Engineer: The target is a glutathione S-transferase N-terminal domain-containing protein from Pectobacterium odoriferum, possibly just one domain of it. Its sequence is: MPKILGRTSSFNVQKVLWLCDELAIPFHREDWGEGYKSPQSPEFLALNPNAMIPVIQDEDFVMWESNAIIRYLTNAKDGA

The starting binder is a nanobody, numbered sequentially rather than by an antibody scheme: EVQLVESGGGLVQPGGSLRLSCTASGMLYRIIAMGWYRQAPGNQRELAATISSRGRTDYADSVKGRFTISRDKNTVYLQMNSLKPEDTAVYYCHLFQLDRYDEGEDYWGQGTQVTVSS

Co-folded model of the target and the binder:
């Protein structure tokens, strides 16, 4: 089950969530960004050195940048 | 080409209500989500409400319980109740779809002014 790092109020995070909903992909989400845990923390920087949300974690696979994540999700589900 | 036409803005007293509507046309692809974002002078455009193709809704904390988003085919509505001066902004309709290459496309309306003042 993929984990998504990013607060729901983020425009780019919302795009990933909409895609998961469209493709019926279950996920866990953690609050990161303004008002929550900082993307500047060492823990987050180890995943995305650009300190930007969203980040997707799927087992050992880590990817950032919402457009890249969208393409990843559509290809993994044979597109919808 | 995708076009978004908003209506329903205006001037209203605190505690009043308005209903925004936005009709989308010209889509070549399935609508993934629609929503409303707002921008007050000097501020960044911020989320007000979104609705996904499967009906999942999200709201900004500042509008929860007062605003309700709904969608009927290509038209999205925002019912705004118990309006406050802080809700004064230009409200933009937003549409998200994937193109033939699975790249995300954002479309925005021209915006409709909502002014809450006594």
């Amino acid at each position: 089950m993929p984990k998504i790092l990013g607060r729901t109020s983020s425009f780019n995070v919302q795009k990933v969530l909409w895609l998961c909903d469209e493709l019926a992909i279950p996920f866990h989400r953690e609050d990161w960004g303004e008002g929550y845990k900082s993307p500047q923390s060492p823990e987050f920087l180890a995943l995305n050195p650009n300190a930007m949300i969203p980040v997707i974690q799927d087992e050992d696979f880590v990817m950032w940048e919402s457009n890249a994540i969208i393409r990843y999700l559509t290809n993994a589900k044979d597109g919808a | 080409e995708v076009q978004l036409v908003e209506s329903g803005g205006g001037l209203v007293q605190p505690g009043g209500s308005l209903r925004l509507s936005c009709t989308a046309s010209g889509m070549l692809y399935r609508i993934i989500a629609m929503g409303w974002y707002r921008q007050a002078p000097g501020n960044q455009r911020e989320l007000a409400a979104t609705i996904s193709s499967r009906g999942r809704t999200d709201y900004a904390d500042s509008v929860k319980g007062r605003f309700t988003i709904s969608r009927d085919k290509n038209t999205v509505y925002l019912q705004m109740n118990s309006l406050k001066p802080e809700d004064t902004a230009v409200y933009y309709c937003h549409l998200f779809q994937l193109d033939r290459y699975d790249e995300g496309e954002d479309y925005w309306g021209q915006g409709t002014q909502v002014t809450v003042s006594s």

What is the site like?

Analyst: It is mostly helical. The target offers aromatic Phe11 and Trp18, aliphatic Leu19 and Ile70, polar Gln14 and Thr74, positive Lys15, and negative Asp21 and Glu22. Every structure and binding change here is a computational prediction, not an observation.

Engineer: What does His94Ala do, at the base of the nanobody's CDR3?

Analyst: It is predicted to bind better and becomes the working design. Histidine lies against the target's Phe11 and Trp18, while alanine only grazes Phe11. Packing appears elsewhere, including binder Leu98 on target Thr74, so the smaller residue may let the loops settle.

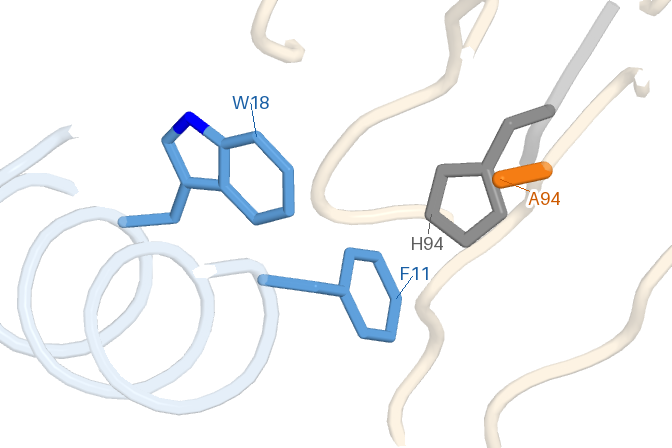
His94Ala beside target Phe11 and Trp18, with the old side chain gray, the new one orange and target residues blue. The close-ups each come from a single predicted structure, whose polar contacts are dashed; the text goes by what most predictions agree on, which may be fewer bonds.

Engineer: And Ser53Gly + Gly104Lys + Asp106Tyr?

Analyst: That is far inferior by the score, with no reliable pose. In the working design, Ser53 hydrogen-bonds to target Glu22, Gly104 skims target Ile70, and Asp106 forms a salt bridge with target Lys15. Losing those polar links could matter, as could the added bulk.

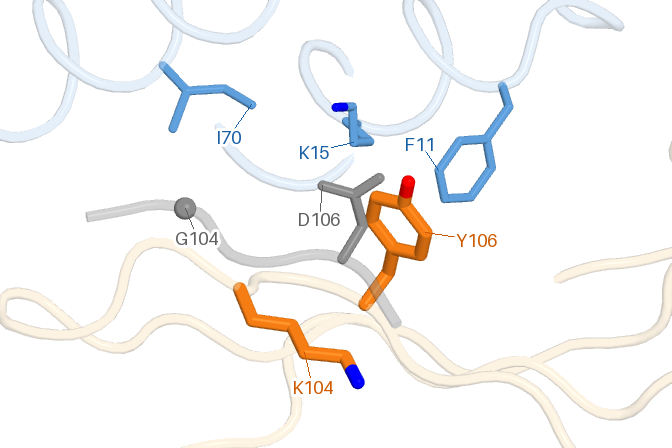
Asp106Tyr and Gly104Lys with target Phe11, Lys15 and Ile70.

Engineer: How about Asp58Leu + Phe96Tyr, in CDR2 and CDR3?

Analyst: The pair is computed to be unfavorable. Leu58 meets the target's Thr8 and Gln14, where aspartate makes little contact, and Tyr96 keeps phenylalanine's partners, target Lys15, Trp18 and Ile70. These contacts don't explain the decline.

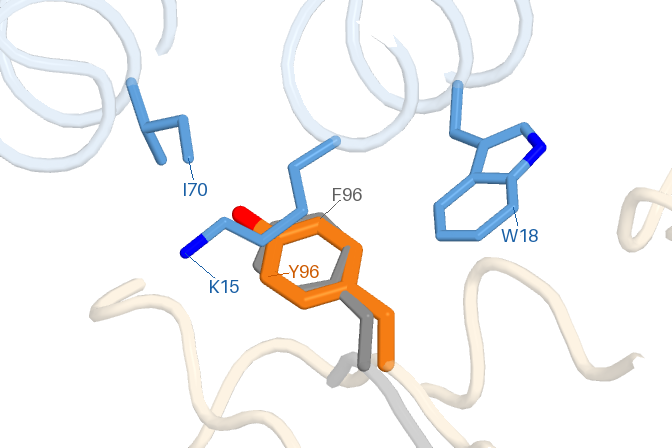
Phe96Tyr with target Lys15, Trp18 and Ile70.

Engineer: What about Asp58Asn alone?

Analyst: Predicted binding is essentially unchanged, so the working design stays. Both side chains only brush target Gln14, suggesting the charge matters little in this setting.

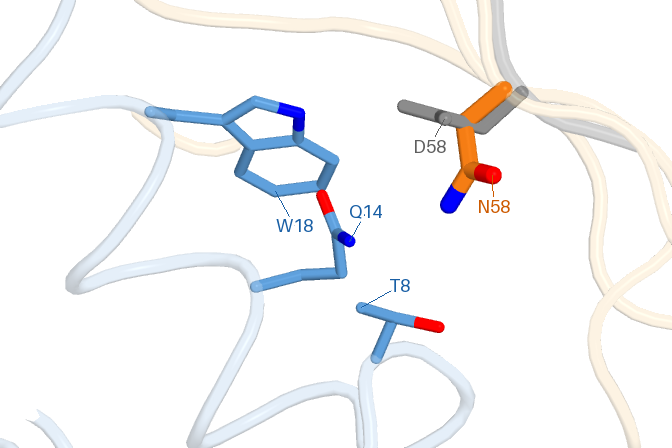
Asp58Asn with target Thr8, Gln14 and Trp18.

Engineer: What happens with Leu98Asp in CDR3?

Analyst: It is predicted to bind much worse, and its placement becomes uncertain. Leucine rests on the target's Leu19 and Thr74. A carboxylate there would probably shed water without finding a compensating charge.

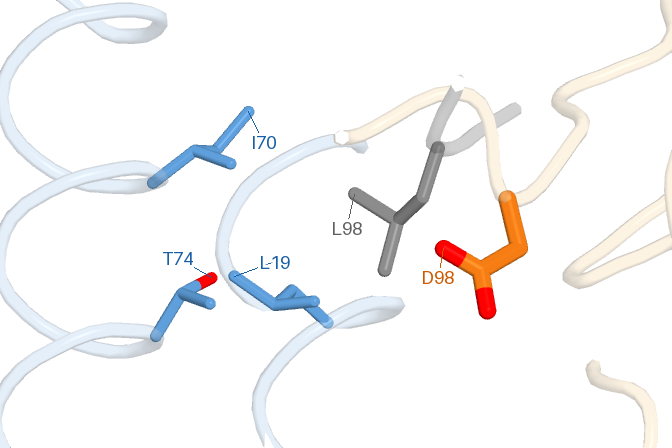
Leu98Asp with target Leu19, Ile70 and Thr74.

Engineer: And Gly104Arg + Asp106Asn?

Analyst: This variant is strongly unfavorable in the computation and has no trustworthy pose. Neutral asparagine cannot keep the salt bridge to target Lys15, and arginine may crowd target Ile70. Either could be responsible.

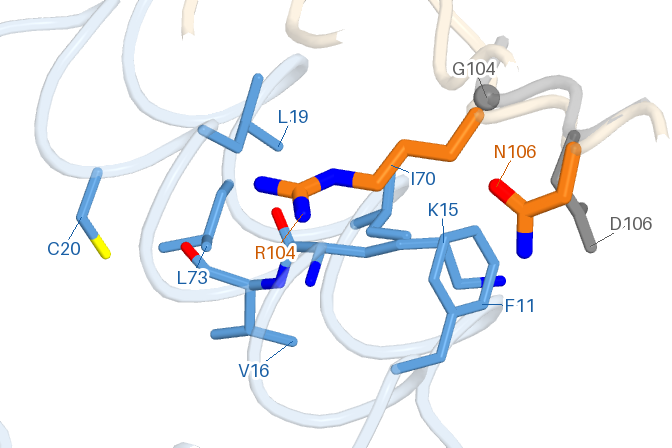
Asp106Asn and Gly104Arg laid onto the working design's pose, near target Phe11, Lys15 and Ile70.

Engineer: What of Arg30Tyr + Phe96Gly + Asp106Tyr?

Analyst: By the score it is far inferior, with no dependable binding geometry. It removes the charges that pair with target Glu22 and Lys15, along with the ring covering target Trp18 and Ile70. Their individual costs can't be separated.

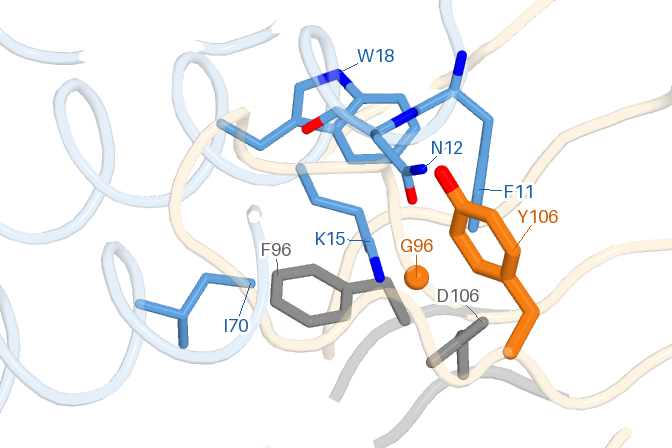
Asp106Tyr and Phe96Gly laid onto the working design's pose, near target Phe11, Lys15, Trp18 and Ile70.

Engineer: How does Ala33Met + Ser53Arg fare, in CDR1 and CDR2?

Analyst: It is computed to be favorable, and both replacements enter the working design. Alanine reaches only target Trp18, whereas flexible methionine also spans Phe11, Gln14 and Lys15. Arg53 trades serine's hydrogen bond with target Glu22 for a salt bridge and packing. Fuller filling and charge pairing may both contribute.

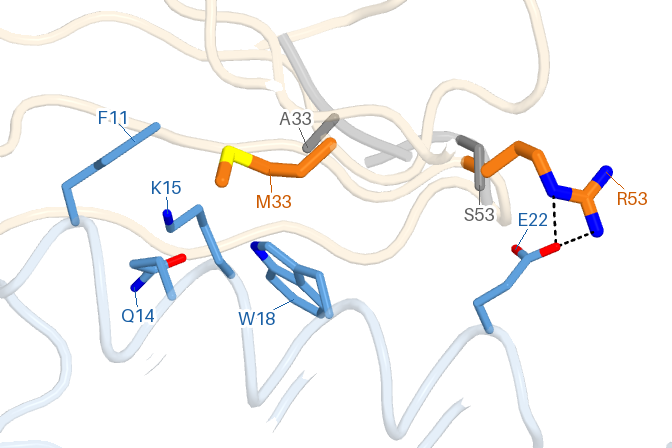
Ala33Met and Ser53Arg with target Phe11, Gln14, Lys15, Trp18 and Glu22.

Engineer: Then Met33Ala + Arg53Gly + Asp106Glu?

Analyst: Predicted binding is much worse. Position 33 retreats to target Trp18 alone, and Gly53 loses hold of target Glu22. Glu106 still pairs with target Lys15, though with less packing, so keeping that charge is not enough here.

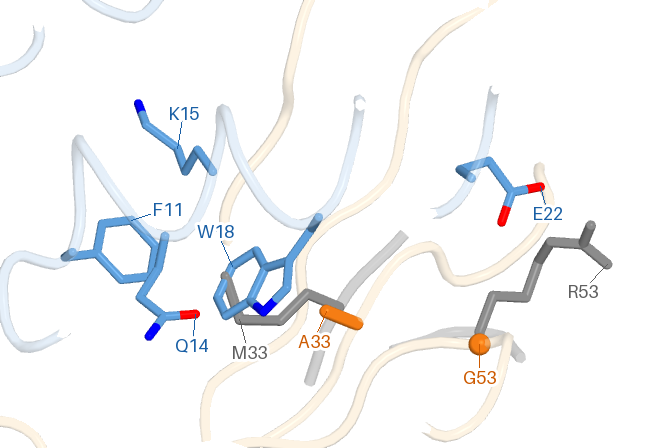
Met33Ala and Arg53Gly with target Phe11, Gln14, Lys15, Trp18 and Glu22.

Engineer: What about Ser52Ala + Asp58Asn + Ala94His?

Analyst: This is superior by the score and becomes the working design. Ala52 stays against target Trp18 but gives up serine's hydrogen bond to target Asp21. Where aspartate bonds to target Gln14, Asn58 bonds to the target's Thr8 backbone and packs against Gln14 and Trp18. His94, like alanine, touches target Phe11. No single replacement can take the credit, but the earlier results at 58 and 94 suggest that context matters.

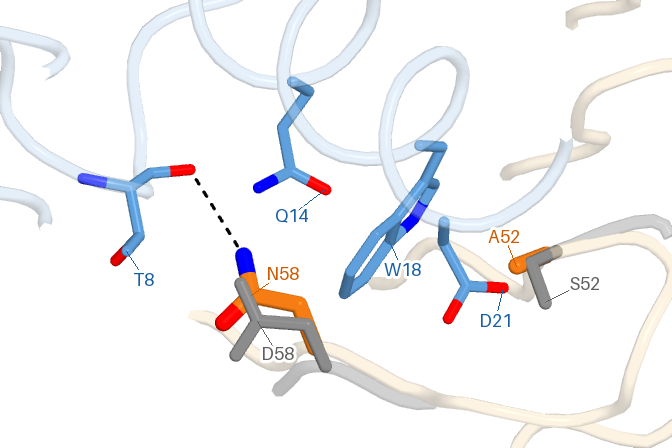
Asp58Asn and Ser52Ala with target Thr8, Gln14, Trp18 and Asp21.

Engineer: And Met33Val + Arg56Ser + Asn58Leu?

Analyst: The combination is computed to be highly unfavorable. Shorter valine keeps target Trp18 but misses Gln14 and Lys15. Ser56 loses arginine's contact with that tryptophan, and Leu58 cannot hydrogen-bond to target Thr8 through its side chain. The interface seems to thin in several places.

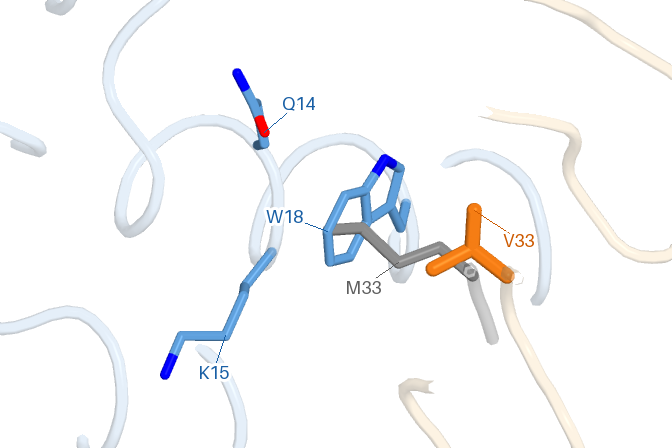
Met33Val with target Gln14, Lys15 and Trp18.

Engineer: What does Arg30Gln + Ile32Tyr + Arg56Trp give?

Analyst: It is predicted to bind far worse, without a credible pose. Glutamine gives up the salt bridge to target Glu22. Ile32 and Arg56 both already lie against target Trp18, so large rings there may not fit.

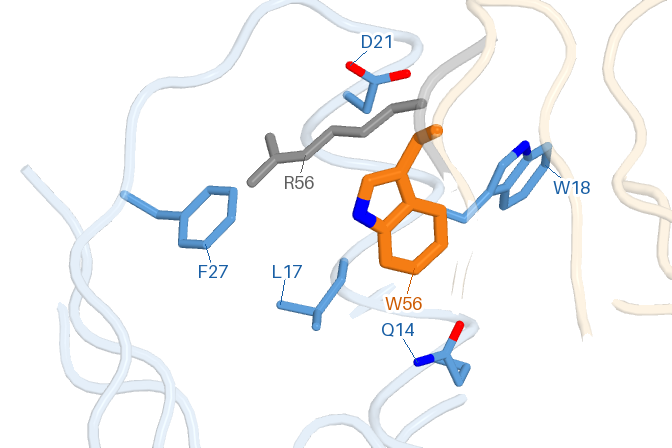
Arg56Trp with target Gln14, Leu17, Trp18, Asp21 and Phe27.

Engineer: And Met33Phe + Arg56Asn?

Analyst: The score rates it far inferior, and no pose is convincing. A rigid ring may not follow methionine's path among the target's Gln14, Lys15 and Trp18, while asparagine may be too short to reach Trp18 as arginine does.

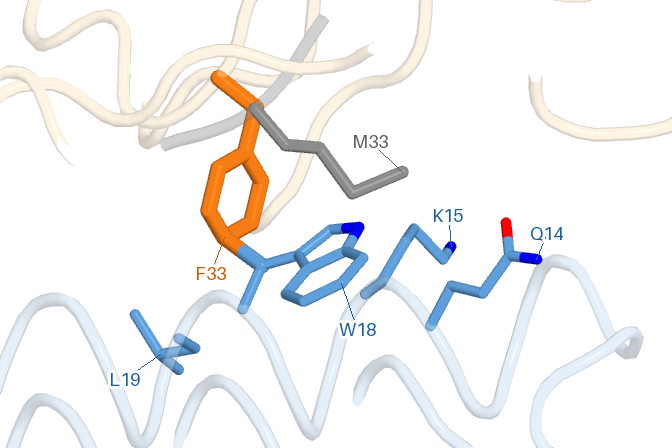
Met33Phe with target Gln14, Lys15, Trp18 and Leu19.

Engineer: How about Arg53Ser + Asn58Leu?

Analyst: That is computed to be very unfavorable. Serine offers target Glu22 a hydrogen bond in place of a salt bridge. Leucine packs against the target's Thr8, Gln14 and Trp18 but drops the backbone hydrogen bond. Nonpolar contact apparently doesn't make up for these polar losses.

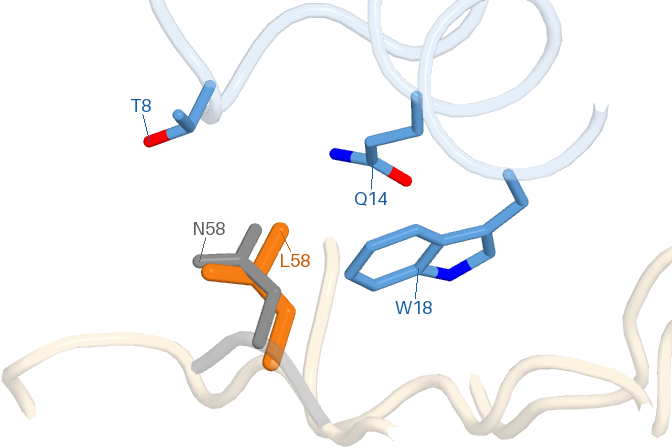
Asn58Leu with target Thr8, Gln14 and Trp18.

Engineer: What about Arg53Lys?

Analyst: It is predicted to bind worse. Lysine keeps the salt bridge to target Glu22 but loses the packing, which suggests that arginine's broad, flat guanidinium group supplies more than charge.

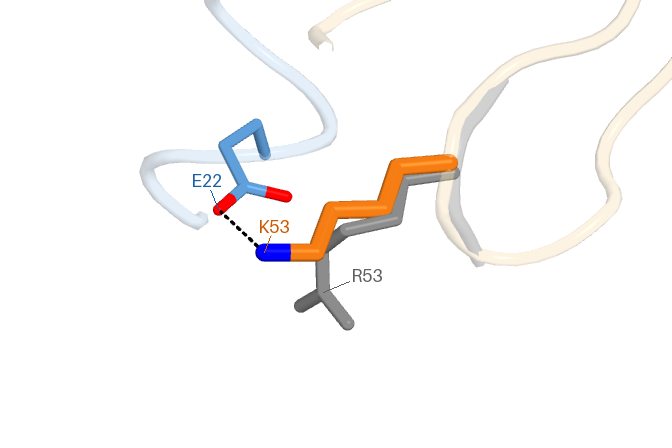
Arg53Lys with target Glu22.

Engineer: And Ile32Leu + Ala52Ser + Asp106Gly?

Analyst: This is much inferior by the score, and the nanobody shifts. Leu32 keeps target Leu19 and Glu22 but leaves Trp18. Ser52 exchanges contact with Trp18 for a hydrogen bond to target Asp21. Gly106 releases target Phe11 and Lys15, and binder Met33 also loses contacts, so the damage looks distributed.

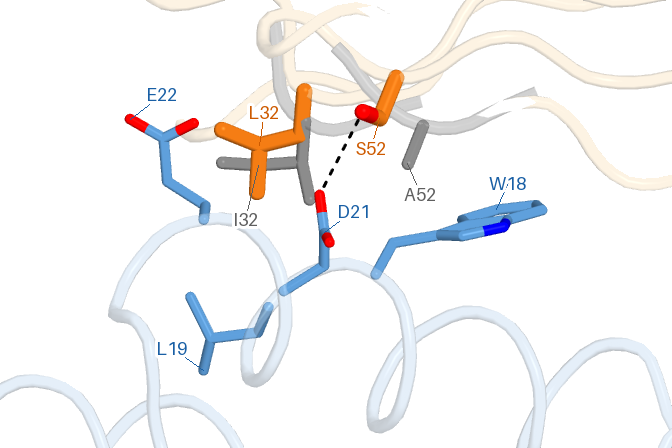
Ile32Leu and Ala52Ser with target Trp18, Leu19, Asp21 and Glu22.

Engineer: What does Thr50Leu do in CDR2?

Analyst: It is predicted to bind much worse. Threonine hydrogen-bonds to the target's Gln14 and Trp18, whereas leucine can only lean on them. Binder Leu47 loses packing and Asn58 loses its bond to target Thr8, so the small hydroxyl-bearing residue probably organizes this patch.

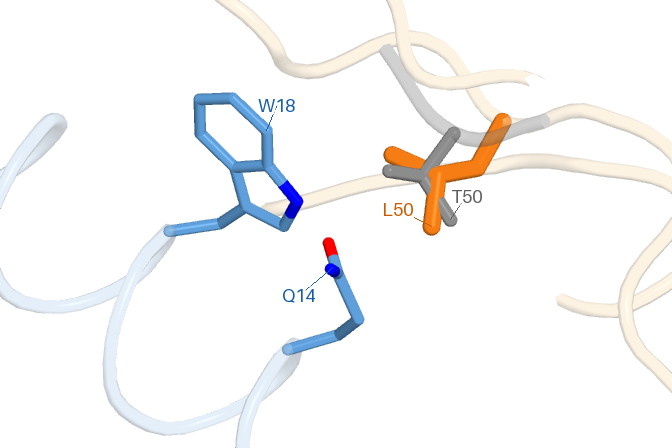
Thr50Leu with target Gln14 and Trp18.

Engineer: And Arg30Gly in CDR1?

Analyst: It is computed to be strongly unfavorable, with no well-defined pose. Arginine both packs against target Glu22 and pairs with its charge. Glycine does neither and may also loosen the loop.

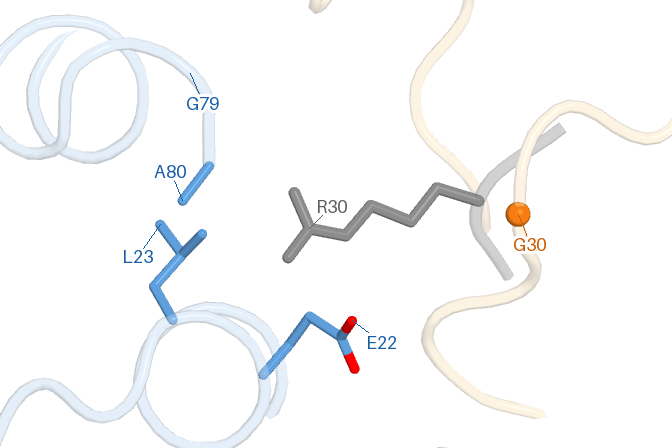
Arg30Gly with target Glu22, Leu23, Gly79 and Ala80.

Engineer: Which design is best overall?

Analyst: The one carrying Ala33Met + Ser52Ala + Ser53Arg + Asp58Asn, with His94 restored. It is predicted to bind far better than the start, and its modelled interface is confident: EVQLVESGGGLVQPGGSLRLSCTASGMLYRIIMMGWYRQAPGNQRELAATIARRGRTNYADSVKGRFTISRDKNTVYLQMNSLKPEDTAVYYCHLFQLDRYDEGEDYWGQGTQVTVSS

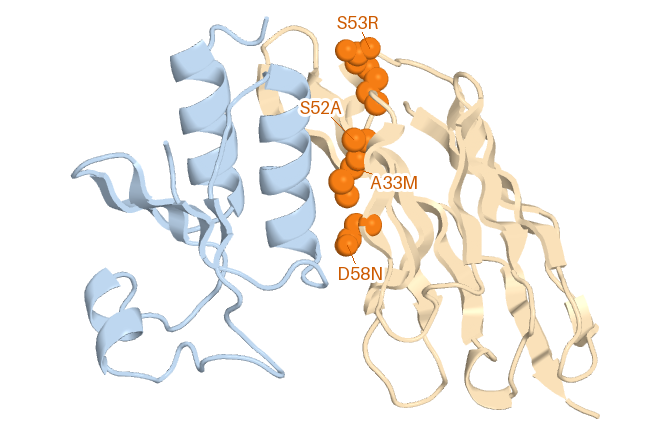
The final complex, target pale blue and binder pale orange, with side chains that differ from the start as orange spheres.

Engineer: So what does this target want from a binder?

Analyst: The predictions favor close packing around its Trp18, here from binder Ile32, Met33, Ala52 and Arg56, with binder Tyr37, His94 and Trp108 against its Phe11. They favor arginines at binder positions 30 and 53 for target Glu22, and Asp106 for target Lys15. Binder Thr50 and Asn58 supply hydrogen bonds near target Gln14, while Leu98 covers target Leu19 and Thr74.

Single replacements argue against glycine at binder position 30, leucine at 50, lysine at 53 and aspartate at 98. The predictions also discourage replacing Asp106, large positive residues at 104, leucine at 58, and aromatic rings at 32, 33 or 56, though that evidence comes only from combined replacements.